# Minibinder variants against a Nocardiaceae helix-turn-helix transcriptional regulator

The target is a helix-turn-helix transcriptional regulator from Nocardiaceae, possibly a single domain of it.

Target sequence: MATRTKKNRPPTRRKEVWMRVKDGGQIRRWRKQKHFSQRELAYLVRRTQSTIYLIETGKLTSITEDLGVAIAARLDVPWEDLFDAHEVEFMPAVAHAARSKSQPISA

Starting binder sequence: QNIFFAFLSKRMAEYILRIIQYLIESGRLSPREARFIDTAIDILARYMRLNGLLNDDDDDDDDDDD

None of these binders has been made or tested, and all structures and binding effects are computed predictions.

## The binder's two helices

Tyrosine in place of Arg49, in the binder's second helix, is predicted to be unfavorable for binding. The arginine hydrogen-bonds to the target's Gln49, whereas the tyrosine variant cannot be placed on the target with confidence. A rigid ring may be a poor substitute for a flexible polar chain here. The starting sequence remains the working design, on which variants are built and against which they are compared.

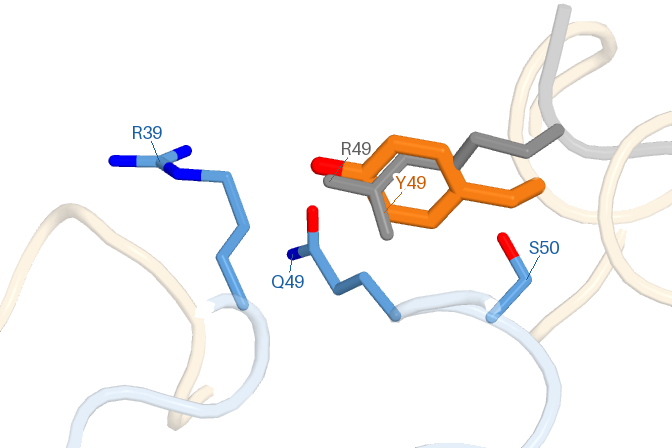
Tyrosine in place of Arg49 near target Arg39, Gln49 and Ser50, with the old side chain gray, the new one orange and target residues blue. Dashes in these pictures mark polar contacts in a single prediction; the description keeps to bonds found in a majority of the models.

The variant with serine in place of Glu25, in the first helix, looks in the model like a worse binder than the working design. The glutamate rests against the target's Trp18 and Ser62, hydrogen-bonds to Ser62 and forms a salt bridge with Arg20. Serine keeps the packing and a backbone hydrogen bond with Trp18 but seems too short for the rest. A new salt bridge from binder Asp59 to target Arg28 does not compensate.

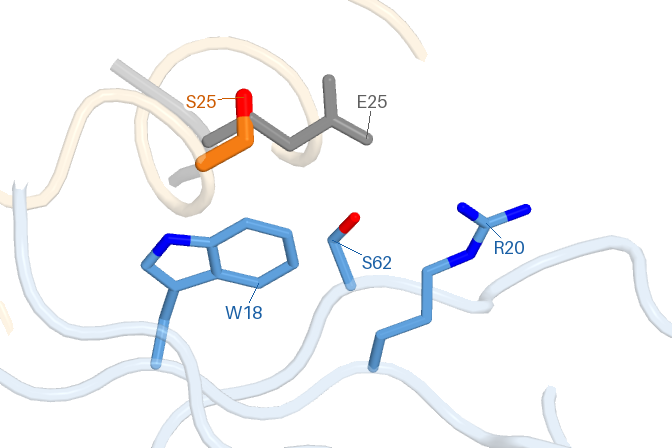
Serine in place of Glu25, with target Trp18, Arg20 and Ser62.

Should arginine be adopted in place of Glu25, the target is expected to be held about equally tightly. Arginine gives up the Arg20 salt bridge and the backbone bond to Trp18, yet still lies against Trp18 and Ser62 and hydrogen-bonds to the latter. This suggests that reach matters more than charge at this position. The working design keeps Glu25.

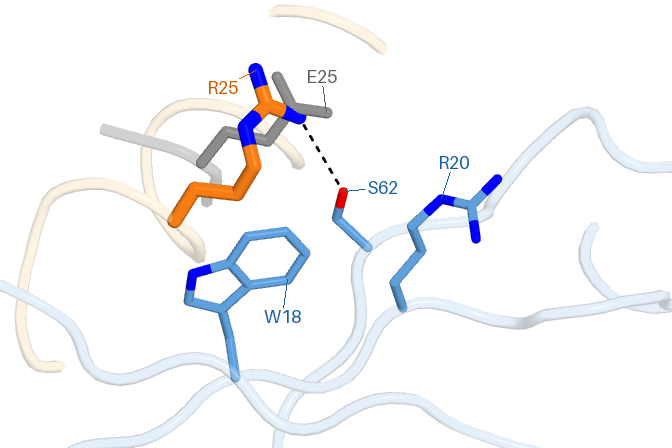
Arginine in place of Glu25, with target Trp18, Arg20 and Ser62.

Glutamate in place of Asp38, together with glutamine in place of Asp42, leaves the binder's predicted hold far looser. Both aspartates sit in the second helix and form salt bridges with the target's Arg47. Asp38 also hydrogen-bonds to target Thr64, and Asp42 to Thr51 and the backbone of Thr48. The variant has no reliable binding geometry. Lengthening both side chains and removing a charge probably disrupts this network, though neither substitution can be blamed alone.

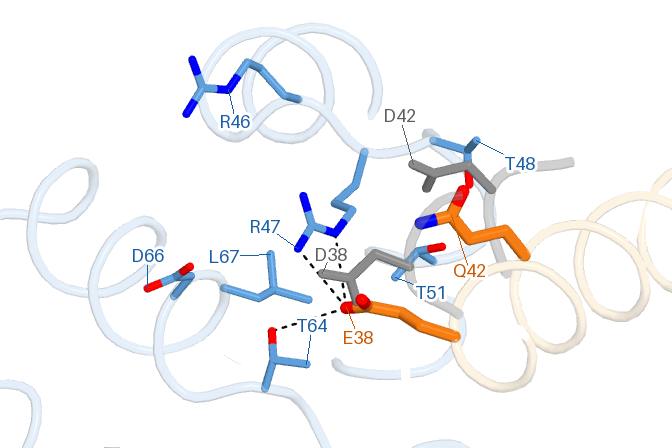
Glutamate in place of Asp38 and glutamine in place of Asp42, with target residues including Arg47, Thr48, Thr51 and Thr64.

## The acidic tail and the contact with target Arg47

Where glycine stands in place of Asp61, in the binder's acidic tail, predicted affinity is essentially preserved. The aspartate leans on the target's Gln38, while glycine makes no lasting contact. That interaction apparently contributes little, and the substitution is not carried forward.

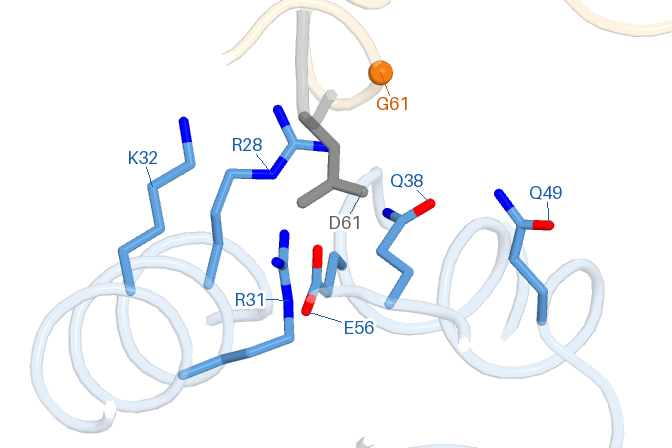
Glycine in place of Asp61, with target residues including Arg28, Arg31, Lys32 and Gln38.

What aspartate in place of Asn55 produces, in the loop after the second helix, is largely unaltered predicted binding. The asparagine's backbone hydrogen bond to target Tyr53 disappears, and the aspartate finds no regular partner. Elsewhere, binder Arg28 meets target Phe90 and binder Asp60 pairs with target Arg31, so losses and gains may cancel. The working design is unchanged.

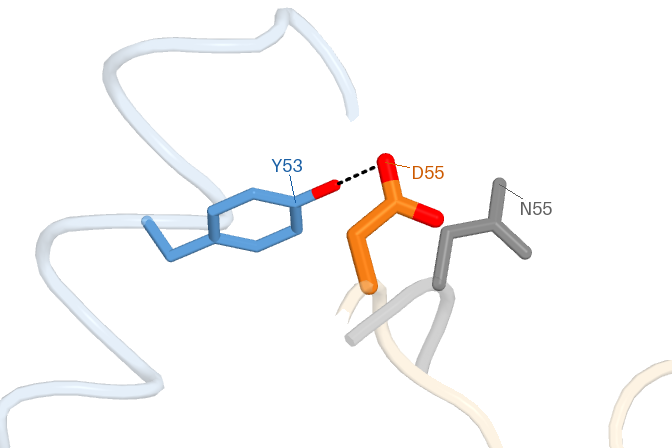
Aspartate in place of Asn55, with target Tyr53.

Leucine in place of Asp38 has an unfavorable computed effect on binding. Leucine branches much as aspartate does, but it can neither pair with the charge of target Arg47 nor hydrogen-bond to Thr64 through its side chain. The modelled complex becomes uncertain, consistent with this site needing a polar partner.

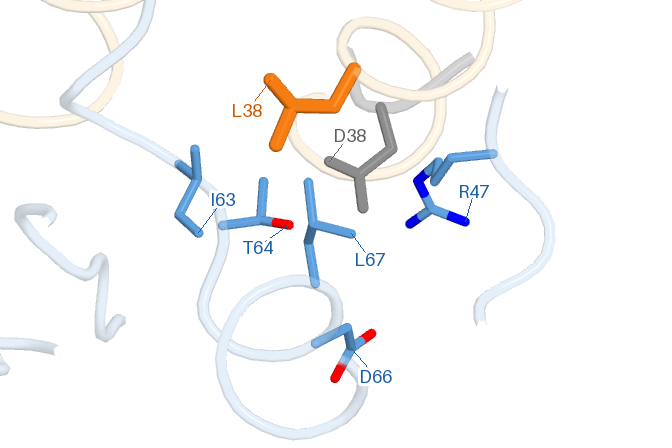
Leucine in place of Asp38, with the variant laid onto the earlier design's pose near target Arg47, Ile63 and Thr64.

## The first helix and the loop that follows it

The variant with tyrosine in place of Glu25 looks, by prediction, like a much worse binder than the working design. An aromatic ring might seem a natural neighbor for target Trp18, but no dependable arrangement replaces the glutamate's contacts with Trp18, Arg20 and Ser62. Since arginine is tolerated, the ring's width and stiffness are likelier problems than the lost negative charge.

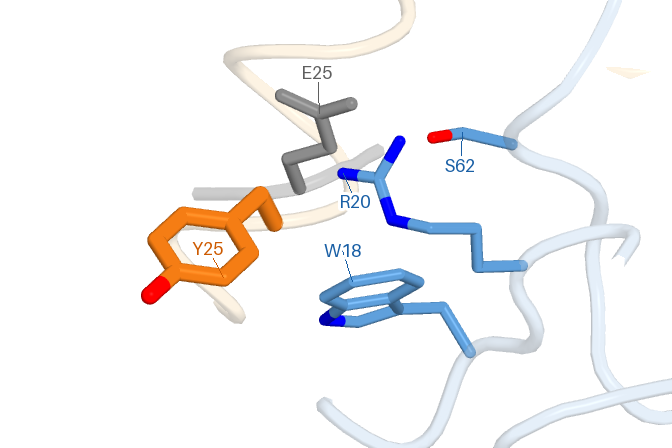
Tyrosine in place of Glu25, with target Trp18, Arg20 and Ser62.

Should glycine be adopted in place of Glu25, the target is predicted to be held more weakly. With no side chain, the position only grazes target Trp18 and Val88, and nearby binder Gln21 loses its hydrogen bond to the backbone of target Ser62. As with serine, the lost reach is a plausible cause, and glycine may also destabilize the helix.

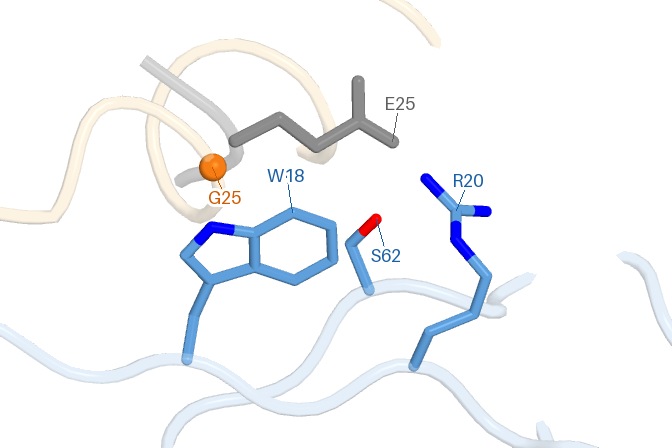
Glycine in place of Glu25, with target Trp18, Arg20 and Ser62.

Tryptophan in place of Glu25, combined with histidine in place of Leu29, leaves the modelled hold looser. Leu29, in the loop between the helices, only brushes target Glu16, so most of the contacts at stake belong to Glu25. The variant's position on the target is unresolved. This fits a poor tolerance for rings at position 25, but the histidine may share responsibility.

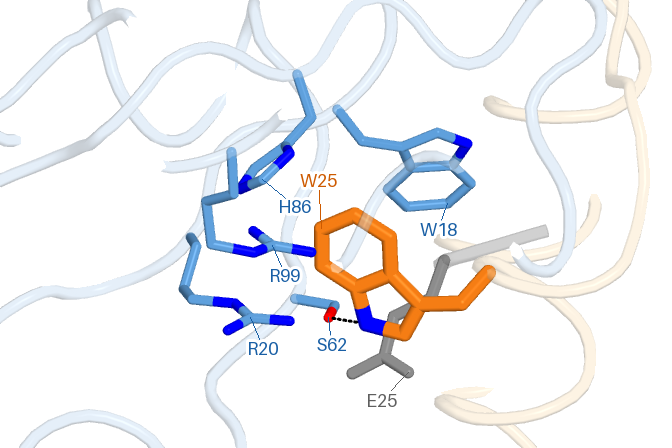
Tryptophan in place of Glu25, with target residues including Trp18, Arg20 and Ser62.

Where threonine stands in place of Ser30, in the same loop, expected affinity is about the same. Serine has no consistent target contact, and the slightly larger threonine just reaches target Arg14. The backbone hydrogen bonds from binder Glu25 to target Trp18 and from binder Asn55 to target Tyr53 drop out, so neither seems essential. Ser30 stays.

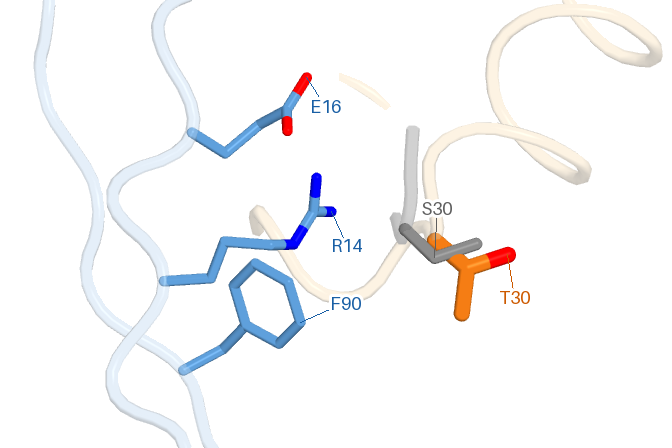
Threonine in place of Ser30, with target Arg14, Glu16 and Phe90.

What tyrosine in place of Ile24 produces is weaker predicted binding. From the first helix, isoleucine nestles against target Trp18, Ser62 and Ile63, and tyrosine retains only Ser62. Binder Asp38 also loses its packing against target Arg47, while binder Leu17 and Pro31 pick up target Leu54 and Glu16, respectively. A compact, branched hydrophobic side chain appears to fit better than a long, flat one.

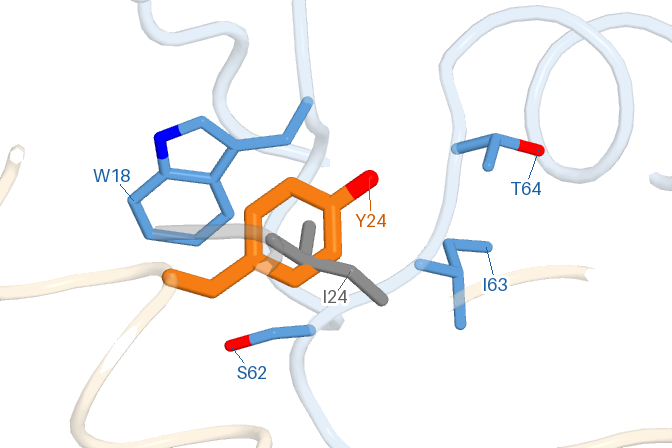
Tyrosine in place of Ile24, with target Trp18, Ser62, Ile63 and Thr64.

## The second helix and the tail

Glutamate in place of Arg46, in the second helix, is predicted to be favorable for binding. The arginine only skims target Thr48 and Ser50, whereas glutamate hydrogen-bonds to Ser50. An acid may also suit this arginine-rich region of the target better than another positive charge. Although binder Asn55 loses its backbone bond to target Tyr53, this variant becomes the working design.

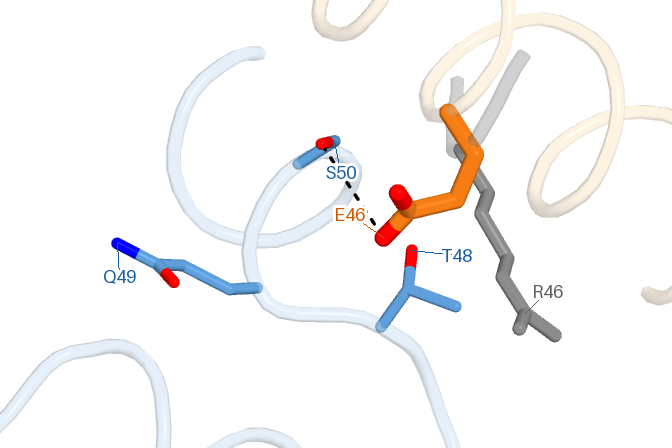
Glutamate in place of Arg46, with target Thr48, Gln49 and Ser50.

The variant with glutamate in place of Asp38, this time without a change at Asp42, looks in the model like a worse binder than the new working design. Glutamate still touches and hydrogen-bonds to target Arg47 and Thr64, but the Arg47 salt bridge is gone. The binder shifts, separating its Ile24 from target Ile63 and breaking the bond from its Glu46 to target Ser50. The extra methylene seems hard to accommodate in this design, and Asp38 stays.

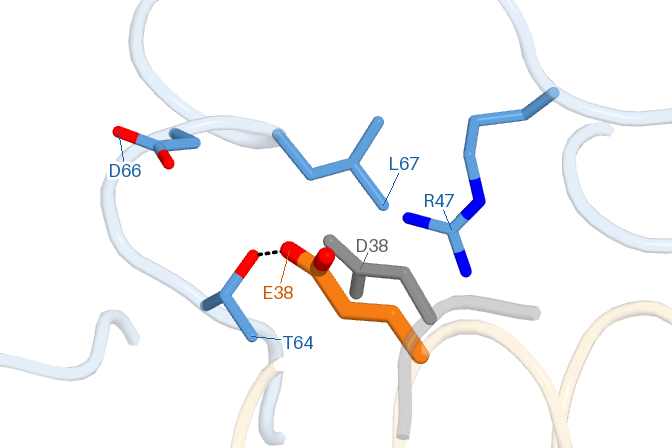
Glutamate in place of Asp38, with target Arg47, Thr64, Asp66 and Leu67.

Should aspartate be adopted in place of Asn55 now that Glu46 is present, the target is expected to be held more tightly. Asn55 has no persistent contact in this background, and aspartate makes only a glancing one with target Tyr53, which hardly explains the gain. A new salt bridge from binder Glu14 to target Lys59 may contribute, as may added negative charge near a basic target. The substitution, neutral in the starting design, joins the working design.

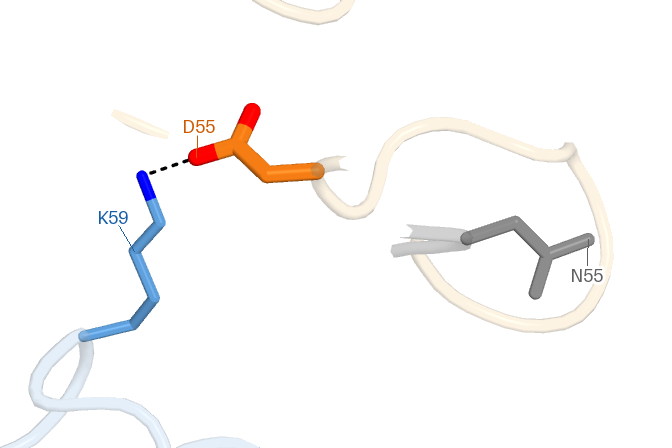
Aspartate in place of Asn55, with the old binder laid onto the new pose and target Lys59 drawn.

Arginine in place of Ala45 leaves the predicted hold far looser. The alanine's methyl group sits on the second helix against Ser50 and Leu54 of a target helix. With arginine, no trustworthy complex emerges, probably because a long, charged side chain has no room where the helices meet. Ala45 is retained.

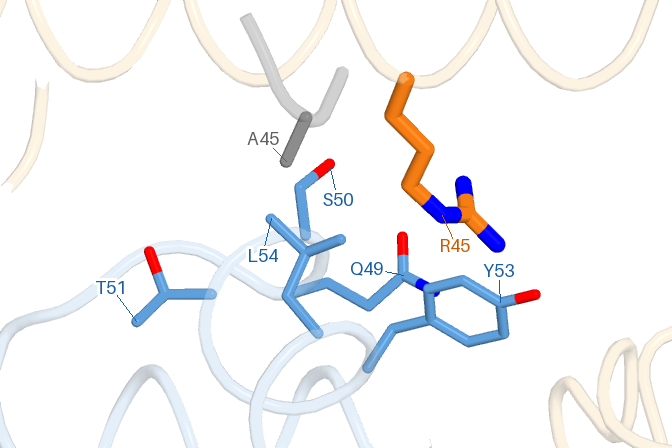
Arginine in place of Ala45, with target Gln49, Ser50, Thr51, Tyr53 and Leu54.

Where phenylalanine stands in place of Asp57 and proline in place of Asp59, both in the tail, predicted affinity climbs. Asp57 touches target Tyr53 and forms a salt bridge with target Arg28, while Asp59 pairs with target Arg31 and Lys32. In the variant, phenylalanine lies against target Gln49 and Tyr53, proline lightly contacts target Arg39 and Gln49, and binder Leu54 gains packing with target Ser50.

The old salt bridges are lost, as are the contacts from binder Glu14 and Leu17 to target Lys59 and from binder Arg49 to target Ser50. Aromatic packing and a stiffer tail could outweigh these losses, but the two substitutions' contributions cannot be separated. Both enter the working design.

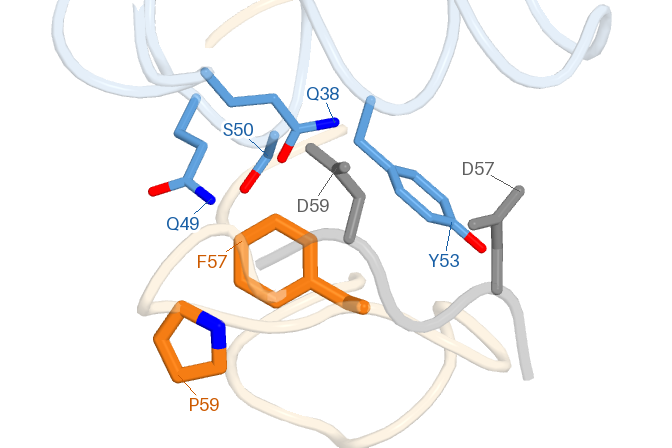
Phenylalanine in place of Asp57 and proline in place of Asp59, with the old binder laid onto the new pose near target Gln38, Gln49, Ser50 and Tyr53.

What glutamate in place of Asp38 produces in this updated background is essentially unaltered predicted binding. Here it keeps all of the aspartate's interactions with target Arg47 and Thr64, including the salt bridge. The longer acid thus seems acceptable when that bridge survives. It offers no advantage, so Asp38 stays.

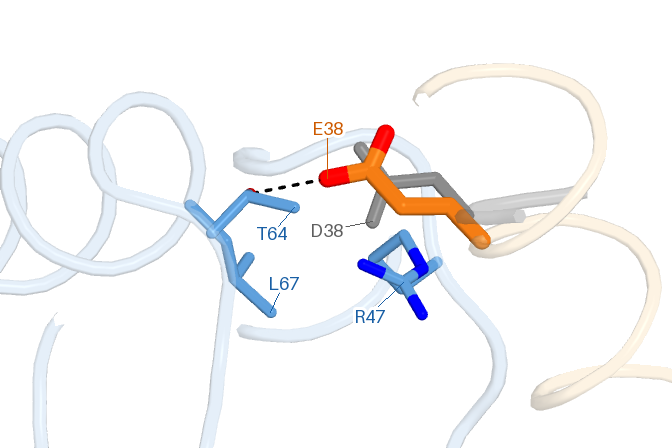
Glutamate in place of Asp38, with target Arg47, Thr64 and Leu67.

## The interface as a whole

The best design carries glutamate in place of Arg46, aspartate in place of Asn55, phenylalanine in place of Asp57 and proline in place of Asp59. Its interface is modelled with confidence, and it is predicted to bind far better than the starting design.

Final binder sequence: QNIFFAFLSKRMAEYILRIIQYLIESGRLSPREARFIDTAIDILAEYMRLNGLLDDFDPDDDDDDD

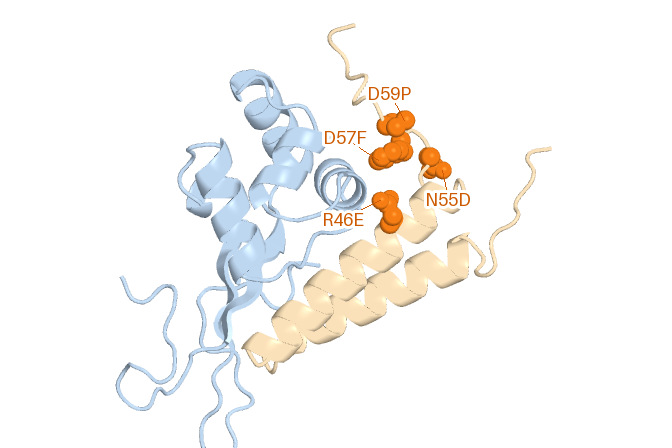
The whole final complex, with the target pale blue, the binder pale orange and side chains that differ from the start as orange spheres.

On the binder's first helix, the predictions favor a branched hydrophobic residue at position 24 against target Trp18 and Ile63. Position 25 suits a long, flexible polar side chain of either charge that reaches target Ser62. Gln21, never varied, hydrogen-bonds to the target backbone at Lys59, Thr61 and Ser62.

On the second helix, they favor acids at positions 38 and 42 around target Arg47. Aspartate is the safer choice at 38, while Asp42 is never varied alone. They also favor a small residue at 45, glutamate at 46 facing target Ser50, and arginine over tyrosine at 49.

In the tail, they favor aspartate at 55 once Glu46 is present, and the pairing of Phe57 and Pro59 beside target Gln49 and Tyr53. Acids farther along meet target Arg31 and Lys32, although individual tail salt bridges appear expendable.

The choices to avoid, according to the predictions, are aromatic rings at binder positions 24, 25 and 49, very short residues at 25, a hydrophobic residue at 38 and a bulky, charged one at 45.